Nanobody variants against an IS110 family transposase

A helical methionine, flanked by nonpolar and charged side chains, marks the site where this nanobody is modelled on an IS110 family transposase from Bacillales. All structures are predicted, and every reported effect is computed from the predicted interface rather than measured.

Target sequence, possibly a single domain: LDDNSPSKNDIKDAKVIAQLVKDGRYSVPNLLESVYAELRQGMTIHGWLTERLNRTKAKVHNWLDRYFPEFTDVFKSWEGQAALQVLSWKPLPYQLAGMNDDTILHEIKQGASRGVGPARVRDLKEAARTSMGIGTGARMAERELYLLLQEYHQLVQDIQRLEEELTELIQPIPG

Starting nanobody: DVQLVESGGGLVQPGGSLRLSCAASESLENYFIMAWYRQGPGEQRELVAVILLNGTAYYADSVKGRFTISRDNAKNMVYLLMSNLRPEDTAVYYCNRLDREPWGQGTQVTVSS

Predicted starting complex, target first:
Amino acid sequence: LDDNSPSKNDIKDAKVIAQLVKDGRYSVPNLLESVYAELRQGMTIHGWLTERLNRTKAKVHNWLDRYFPEFTDVFKSWEGQAALQVLSWKPLPYQLAGMNDDTILHEIKQGASRGVGPARVRDLKEAARTSMGIGTGARMAERELYLLLQEYHQLVQDIQRLEEELTELIQPIPG
Amino acid sequence: DVQLVESGGGLVQPGGSLRLSCAASESLENYFIMAWYRQGPGEQRELVAVILLNGTAYYADSVKGRFTISRDNAKNMVYLLMSNLRPEDTAVYYCNRLDREPWGQGTQVTVSS
Repeated sequence: LDDNSPSKNDIKDAKVIAQLVKDGRYSVPNLLESVYAELRQGMTIHGWLTERLNRTKAKVHNWLDRYFPEFTDVFKSWEGQAALQVLSWKPLPYQLAGMNDDTILHEIKQGASRGVGPARVRDLKEAARTSMGIGTGARMAERELYLLLQEYHQLVQDIQRLEEELTELIQPIPG
Repeated sequence: DVQLVESGGGLVQPGGSLRLSCAASESLENYFIMAWYRQGPGEQRELVAVILLNGTAYYADSVKGRFTISRDNAKNMVYLLMSNLRPEDTAVYYCNRLDREPWGQGTQVTVSS
């Protein structure tokens, strides 16, 4: 009747060894060194990604200075959900200035939490209507910002995943 | 290269307390993990505590419950509050980016009656 039963002794032995390592009574130098190696390299990657993110943010700021400098008068931070929704949808003044208010409000609310209402949309449209941003080169301006925001979101996601991974690795550090 | 300057060590009796400080030359917001290490005479450097950017901390079993690591990212400082010190805590203490060059000079802690 036990023709296909796995050995329970193998399972128990693996659990006992893992518990001894976790408790620090069975110190394995290779195990400690492999965790340190992962953490050292992970911290190096984290630093590299953070520097890239900071450079990407600077490029988005420079883009706004050239093409839509008034944008930050409407949204205190371009990294907020509502601001990012606008920038990923219609980032250039001429695209917004003549657009229906309800269309803009509807689009922003698709991706943003509360805190955006008709007054903000009116402010955005007035900023767009009176913008001193560069009015030429619109197609490549849109392309540039699209690529910058894609990189921004990728870096934010990659940093978050790496931080989760480093957090998992560090918890069983023997003392 | 970030420079890390440890301070706050000294001579203390068993059961006493000390607070170590680590000043970083650049923003700690870029360093997800910061750590304290110690090295006793003739011993290898060992990890004592780590702290994540969000303030979550982990400790070696030998110091758990007695030591507290913290960070002040606005001041670019990392701290180690050591309580109920024992002679075996005698060591040079270093802060670091998790076993990465460069190391600072460290700060000597001596627990002696």

Numbering is sequential along each chain and follows no antibody scheme. Initially, the methionine, target Met43, lies against binder Phe32 and Ile33 of CDR1. CDR2 covers target Thr167 and Ile170, CDR3 meets target Leu39 and Arg40, and the framework rests on target Tyr36. Each variant is made from, and compared with, the best design so far, called the template. All mutations are in the binder.

1. Predicted binding deteriorates after Leu52Tyr + Arg100Thr. In the template, binder Leu52 in CDR2 rests on target Thr167 and Ile170, while binder Arg100 in CDR3 grazes target Arg40, Met43 and Thr44. The variant cannot be placed reliably. Tyrosine may crowd the helix, but the two effects are not separable.

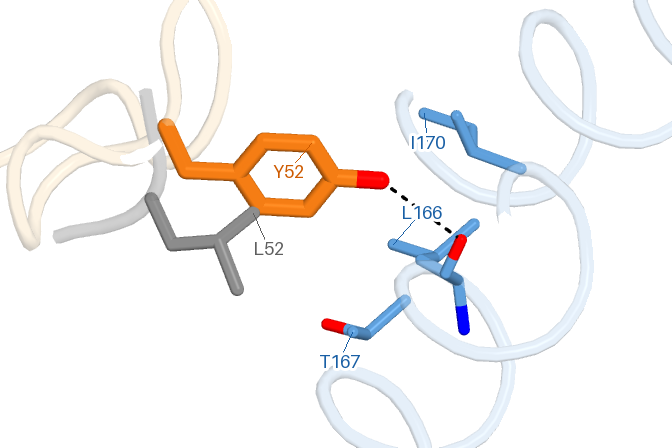
Leu52Tyr, with the old side chain in gray, the new one in orange and target Leu166, Thr167 and Ile170 in blue. Only one of the repeated predictions is pictured each time, with dashes for its possible hydrogen bonds; the text follows the consensus of the predictions, so the two can differ.

2. The binder is altered by Phe32Lys, and its predicted grip loosens greatly. The phenylalanine sits among target Met43, His46, Glu163 and Leu166, whereas lysine gives no dependable binding mode. Despite the nearby glutamate, a flexible, charged chain is probably a poor substitute for a broad nonpolar ring.

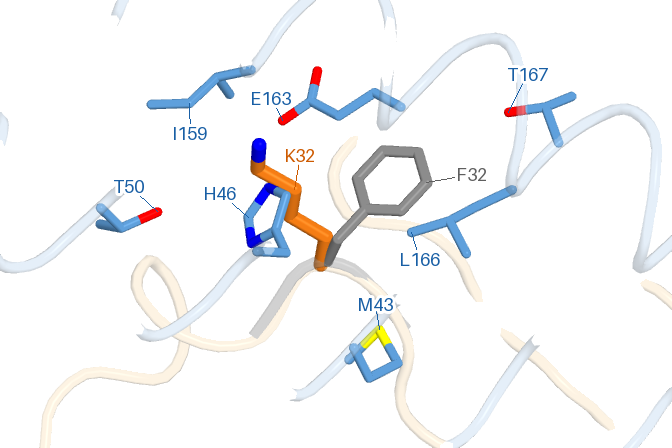
Phe32Lys laid onto the template's pose, with target residues including Met43, His46, Glu163 and Leu166.

3. Ala57Pro + Tyr59Phe amounts to a predicted improvement and gives the new template. Neither original CDR2 residue touches the target consistently; now the proline brushes target Ile170 and the phenylalanine target Leu32. The binder shifts, bringing its Thr56 onto target Ile170 and its Tyr58 onto target Val35, while its Phe32 leaves target His46 and its Val50 leaves target Ile170. Proline may stiffen the backbone usefully, although neither mutation can be credited alone.

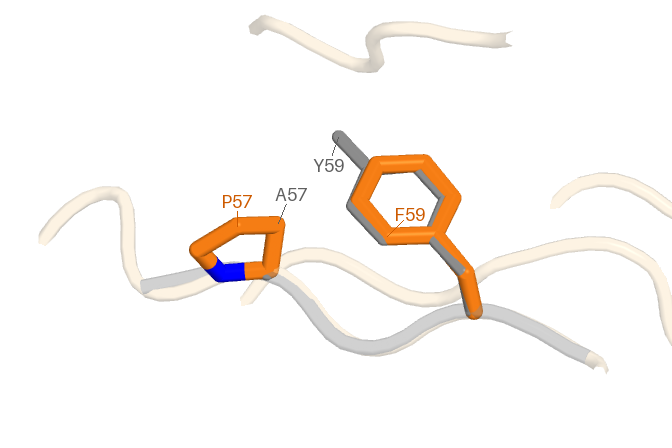
Ala57Pro + Tyr59Phe, with the old binder laid onto the new pose and no target residue near enough to draw.

4. Pro57Asp + Asp99Gly yields a far looser binder in the prediction. The template's Pro57 only skims target Ile170, as its Asp99 does target Tyr36 and Arg40, yet the variant has no reliable placement. A charge near nonpolar surface or added backbone flexibility could be responsible.

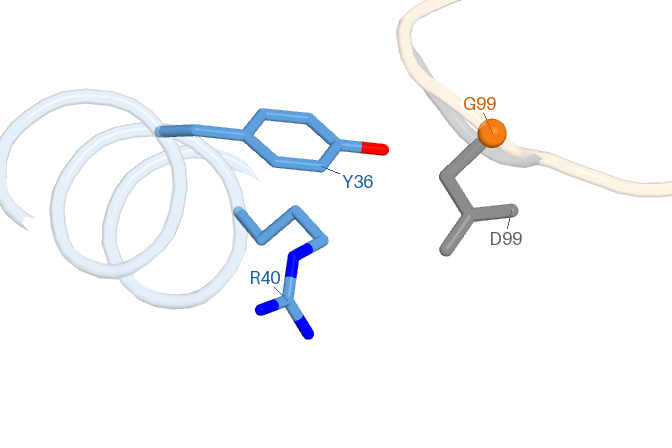
Asp99Gly laid onto the template's pose, beside target Tyr36 and Arg40.

5. If we introduce Arg100Tyr, we see looser predicted binding. The arginine only grazes target Met43, whereas tyrosine hydrogen-bonds to target Thr44 and to the backbone of target Arg40 and Thr44. The binder moves and gains packing elsewhere, but its Tyr37, Thr56 and Tyr58 lose packing on target Tyr36, Ile170 and Leu32, respectively. These losses may outweigh the new bonds.

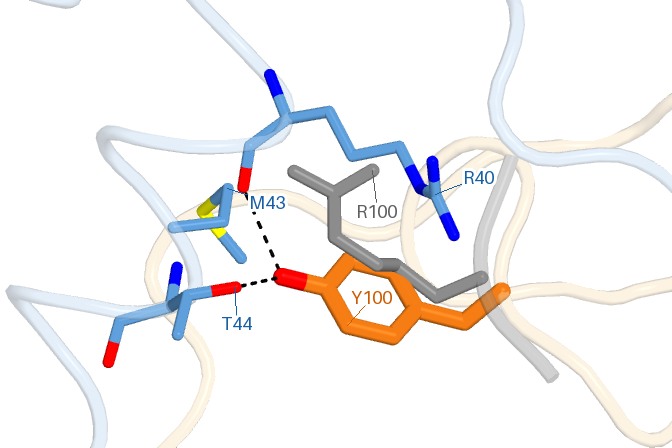
Arg100Tyr with target Arg40, Met43 and Thr44, the old binder laid onto the new pose.

6. Computed binding deteriorates after Arg100Ser. Serine lacks even the arginine's light contact with target Met43, and a shift takes binder Thr56 off target Ile170 and binder Tyr58 off target Val35. Since both a large and a small replacement move the binder, arginine may help set its orientation.

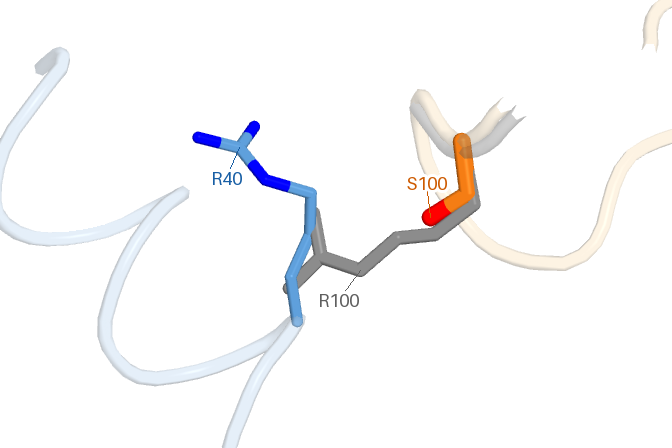
Arg100Ser with target Arg40, the old binder laid onto the new pose.

7. The binder is altered by Ile33Asn, and its modelled grip becomes much looser. Isoleucine lies against target Leu39 and Met43; with asparagine, no credible complex emerges. The two are similar in size, so the likely cost is an amide facing nonpolar surface without good hydrogen-bond partners.

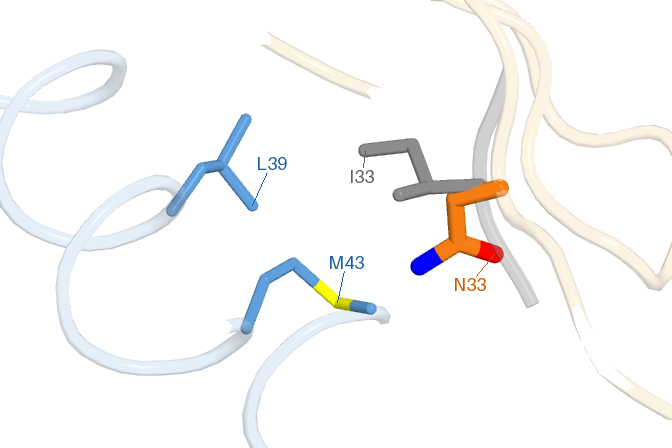
Ile33Asn laid onto the template's pose, beside target Leu39 and Met43.

8. Ile33His + Phe59Leu amounts to a large predicted setback. The mutations replace the isoleucine that covers target Leu39 and Met43 and the ring that brushes target Leu32, and the binder's position becomes uncertain. The Ile33Asn result makes the polar histidine the likelier cause, but Phe59Leu may contribute.

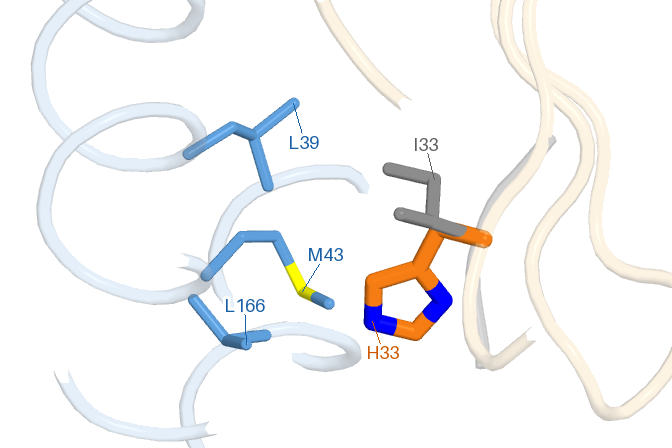
Ile33His laid onto the template's pose, beside target Leu39, Met43 and Leu166.

9. Tyr58Ser yields a tighter predicted binder, which becomes the template. Tyrosine spans target Leu32, Val35 and Ile170, and serine keeps only the last of these. The binder resettles, its Leu47 and Val50 reaching target Leu32 as its Thr56 leaves target Ile170. Removing the ring plausibly lets neighbouring nonpolar side chains approach the helix.

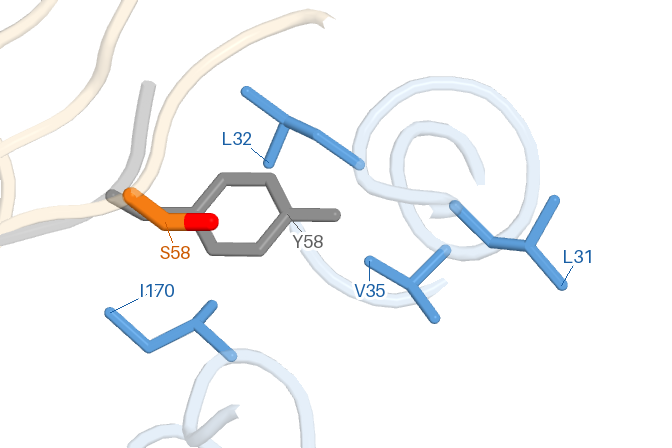
Tyr58Ser with target Leu31, Leu32, Val35 and Ile170.

10. If we introduce Leu52Thr, we see tighter computed binding, and the mutation is carried forward. Threonine only skims target Thr167 and Ile170, where leucine packs. However, binder Ser58 gains a hydrogen bond to the backbone of target Ile170, binder Thr56 meets target Thr167, and binder Phe32 regains target His46. The shorter side chain may give its neighbours room to engage.

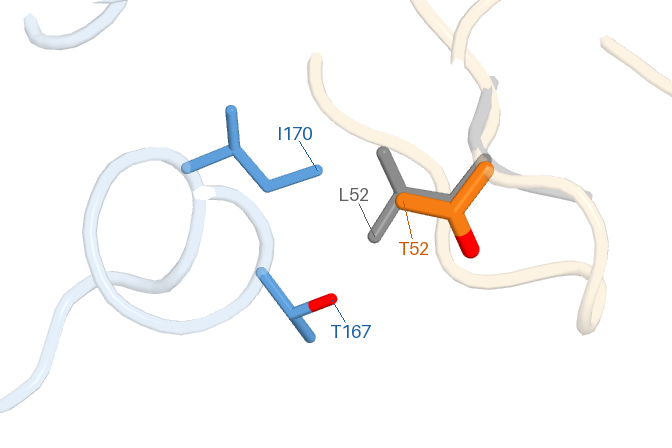
Leu52Thr with target Thr167 and Ile170.

11. Predicted binding deteriorates after Ser58Thr. Threonine preserves the serine's packing on target Leu32 and Ile170 and its backbone hydrogen bond. Contacts even appear elsewhere, but binder Asp61 loses its hydrogen bond to the backbone of target Asn30. The extra methyl group may disturb a close fit.

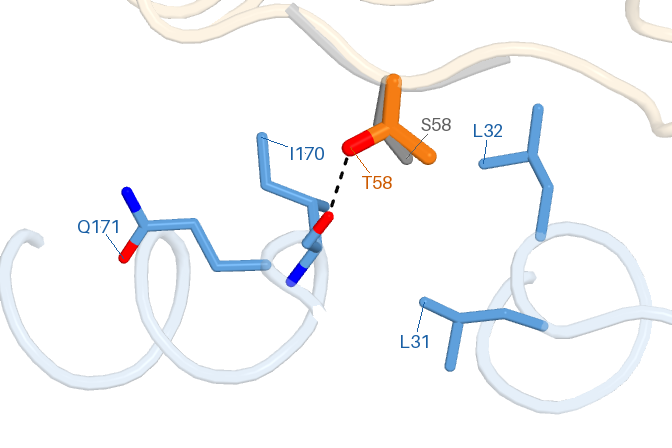
Ser58Thr with target Leu31, Leu32, Ile170 and Gln171.

12. The binder is altered by Leu53Asn, and its expected grip stays about as it was. Neither side chain contacts the target consistently, which probably explains the tolerance of this CDR2 position. Binder Asn30 gains packing on target Thr50 without evident benefit, and the template is unchanged.

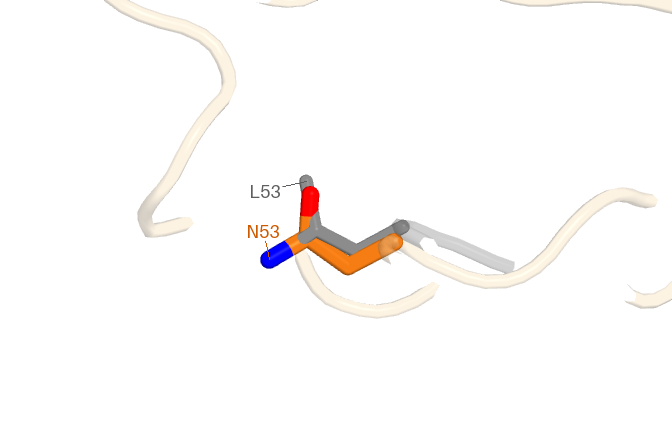
Leu53Asn, with no target residue near enough to draw.

13. Phe32Leu amounts to a major setback in predicted binding. Leucine still reaches target Met43, His46 and Glu163, but misses target Leu166. Despite some gains in CDR3, binder Ser58 loses its packing on target Leu32, and binder Asp61 its bond to target Asn30. Nonpolar character alone seems insufficient without the ring's reach and flat shape.

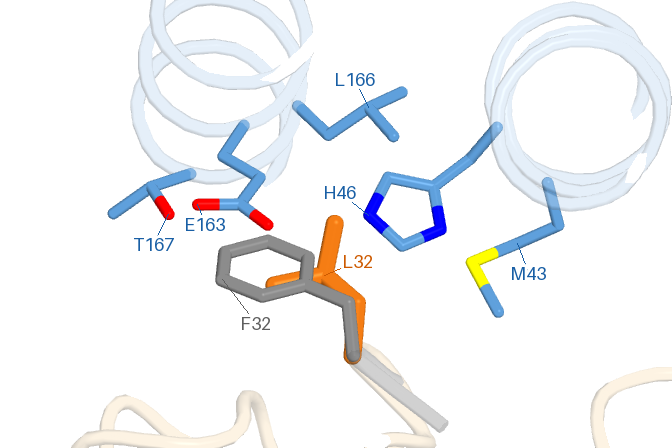
Phe32Leu with target Met43, His46, Glu163, Leu166 and Thr167.

14. Ser58Ile yields a much looser binder in the model. Isoleucine adds target Leu31 to the serine's packing partners, but it has no hydroxyl, and the hydrogen bond to the backbone of target Ile170 disappears. Binder Val50 and Thr56 lose packing on target Ile170 and Thr167, respectively, and binder Asp61 loses its bond to target Asn30. Branching probably hinders the fit, as with threonine, now with a polar contact forfeited too.

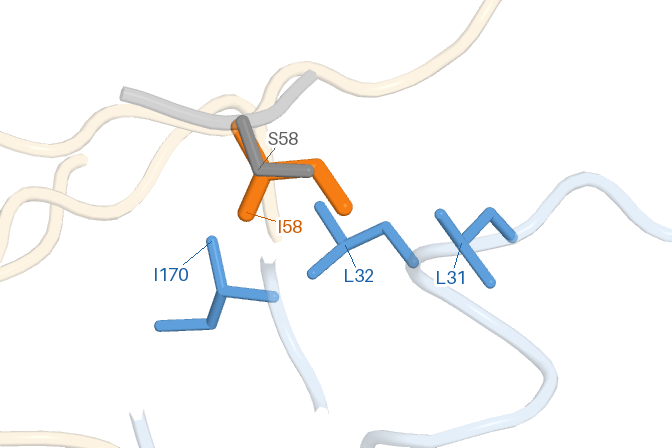
Ser58Ile with target Leu31, Leu32 and Ile170.

15. If we introduce Leu98Gly, we see far looser predicted binding. This CDR3 leucine covers target Leu39 and Met43, while glycine scarcely reaches the methionine. The binder shifts, its Phe32 leaving target Met43 and its Tyr37 losing both packing and a hydrogen bond with target Tyr36. The leucine appears to support the surrounding interface as well as its own patch.

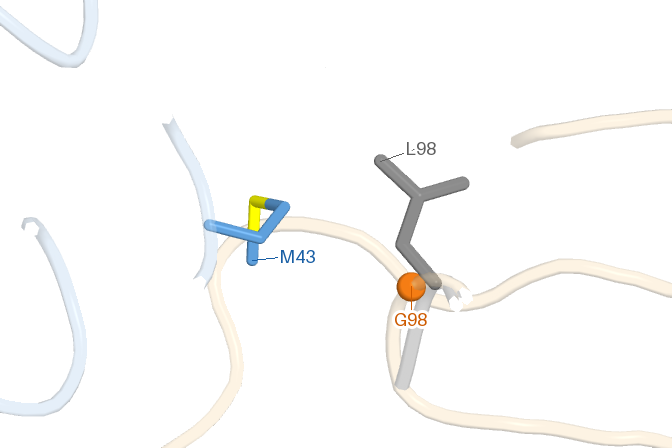
Leu98Gly with target Met43, the old binder laid onto the new pose.

16. Computed binding remains comparable after Phe32Tyr, and the template is retained. Tyrosine keeps the ring's contacts with target Met43, His46, Glu163 and Leu166 and adds a hydrogen bond to target Thr167. That bond may merely repay the cost of removing water from the hydroxyl.

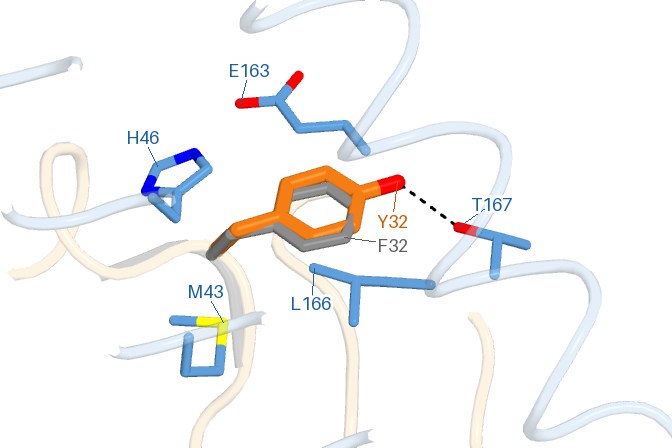
Phe32Tyr with target Met43, His46, Glu163, Leu166 and Thr167.

The best design is variant 10, which carries Leu52Thr + Ala57Pro + Tyr58Ser + Tyr59Phe. Its predicted binding is far better than that of the starting nanobody, and its interface is modelled with moderate confidence.

Final sequence: DVQLVESGGGLVQPGGSLRLSCAASESLENYFIMAWYRQGPGEQRELVAVITLNGTPSFADSVKGRFTISRDNAKNMVYLLMSNLRPEDTAVYYCNRLDREPWGQGTQVTVSS

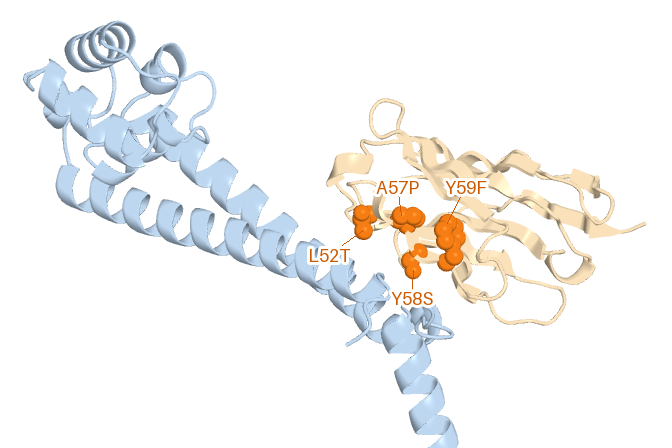
The final complex, with the target in pale blue, the binder in pale orange and side chains that differ from the start as orange spheres.

Against this target, the predictions favor a nonpolar cluster around target Met43: an aromatic ring at binder position 32 and substantial aliphatic side chains at 33 and 98. In CDR2 they favor small hydroxyl-bearing residues, Thr52 and Ser58, with serine bonding to the backbone of target Ile170; binder Pro57 and Phe59 are supported only as a pair. In the final model, binder Tyr37, Leu47 and Val50 cover target Tyr36, Leu32 and Ile170 between them, binder Thr56 rests on target Thr167 and Gln171, binder Asp61 bonds to the backbone of target Asn30, and binder Asp99 forms a salt bridge with target Arg40, although none of these is tested alone. Binder Arg100 is best retained despite its sparse contacts, while position 53 tolerates asparagine. The predictions disfavor losing the ring at binder position 32, adding polarity at 33, stripping the side chain from 98, and placing bulk or branching at 58.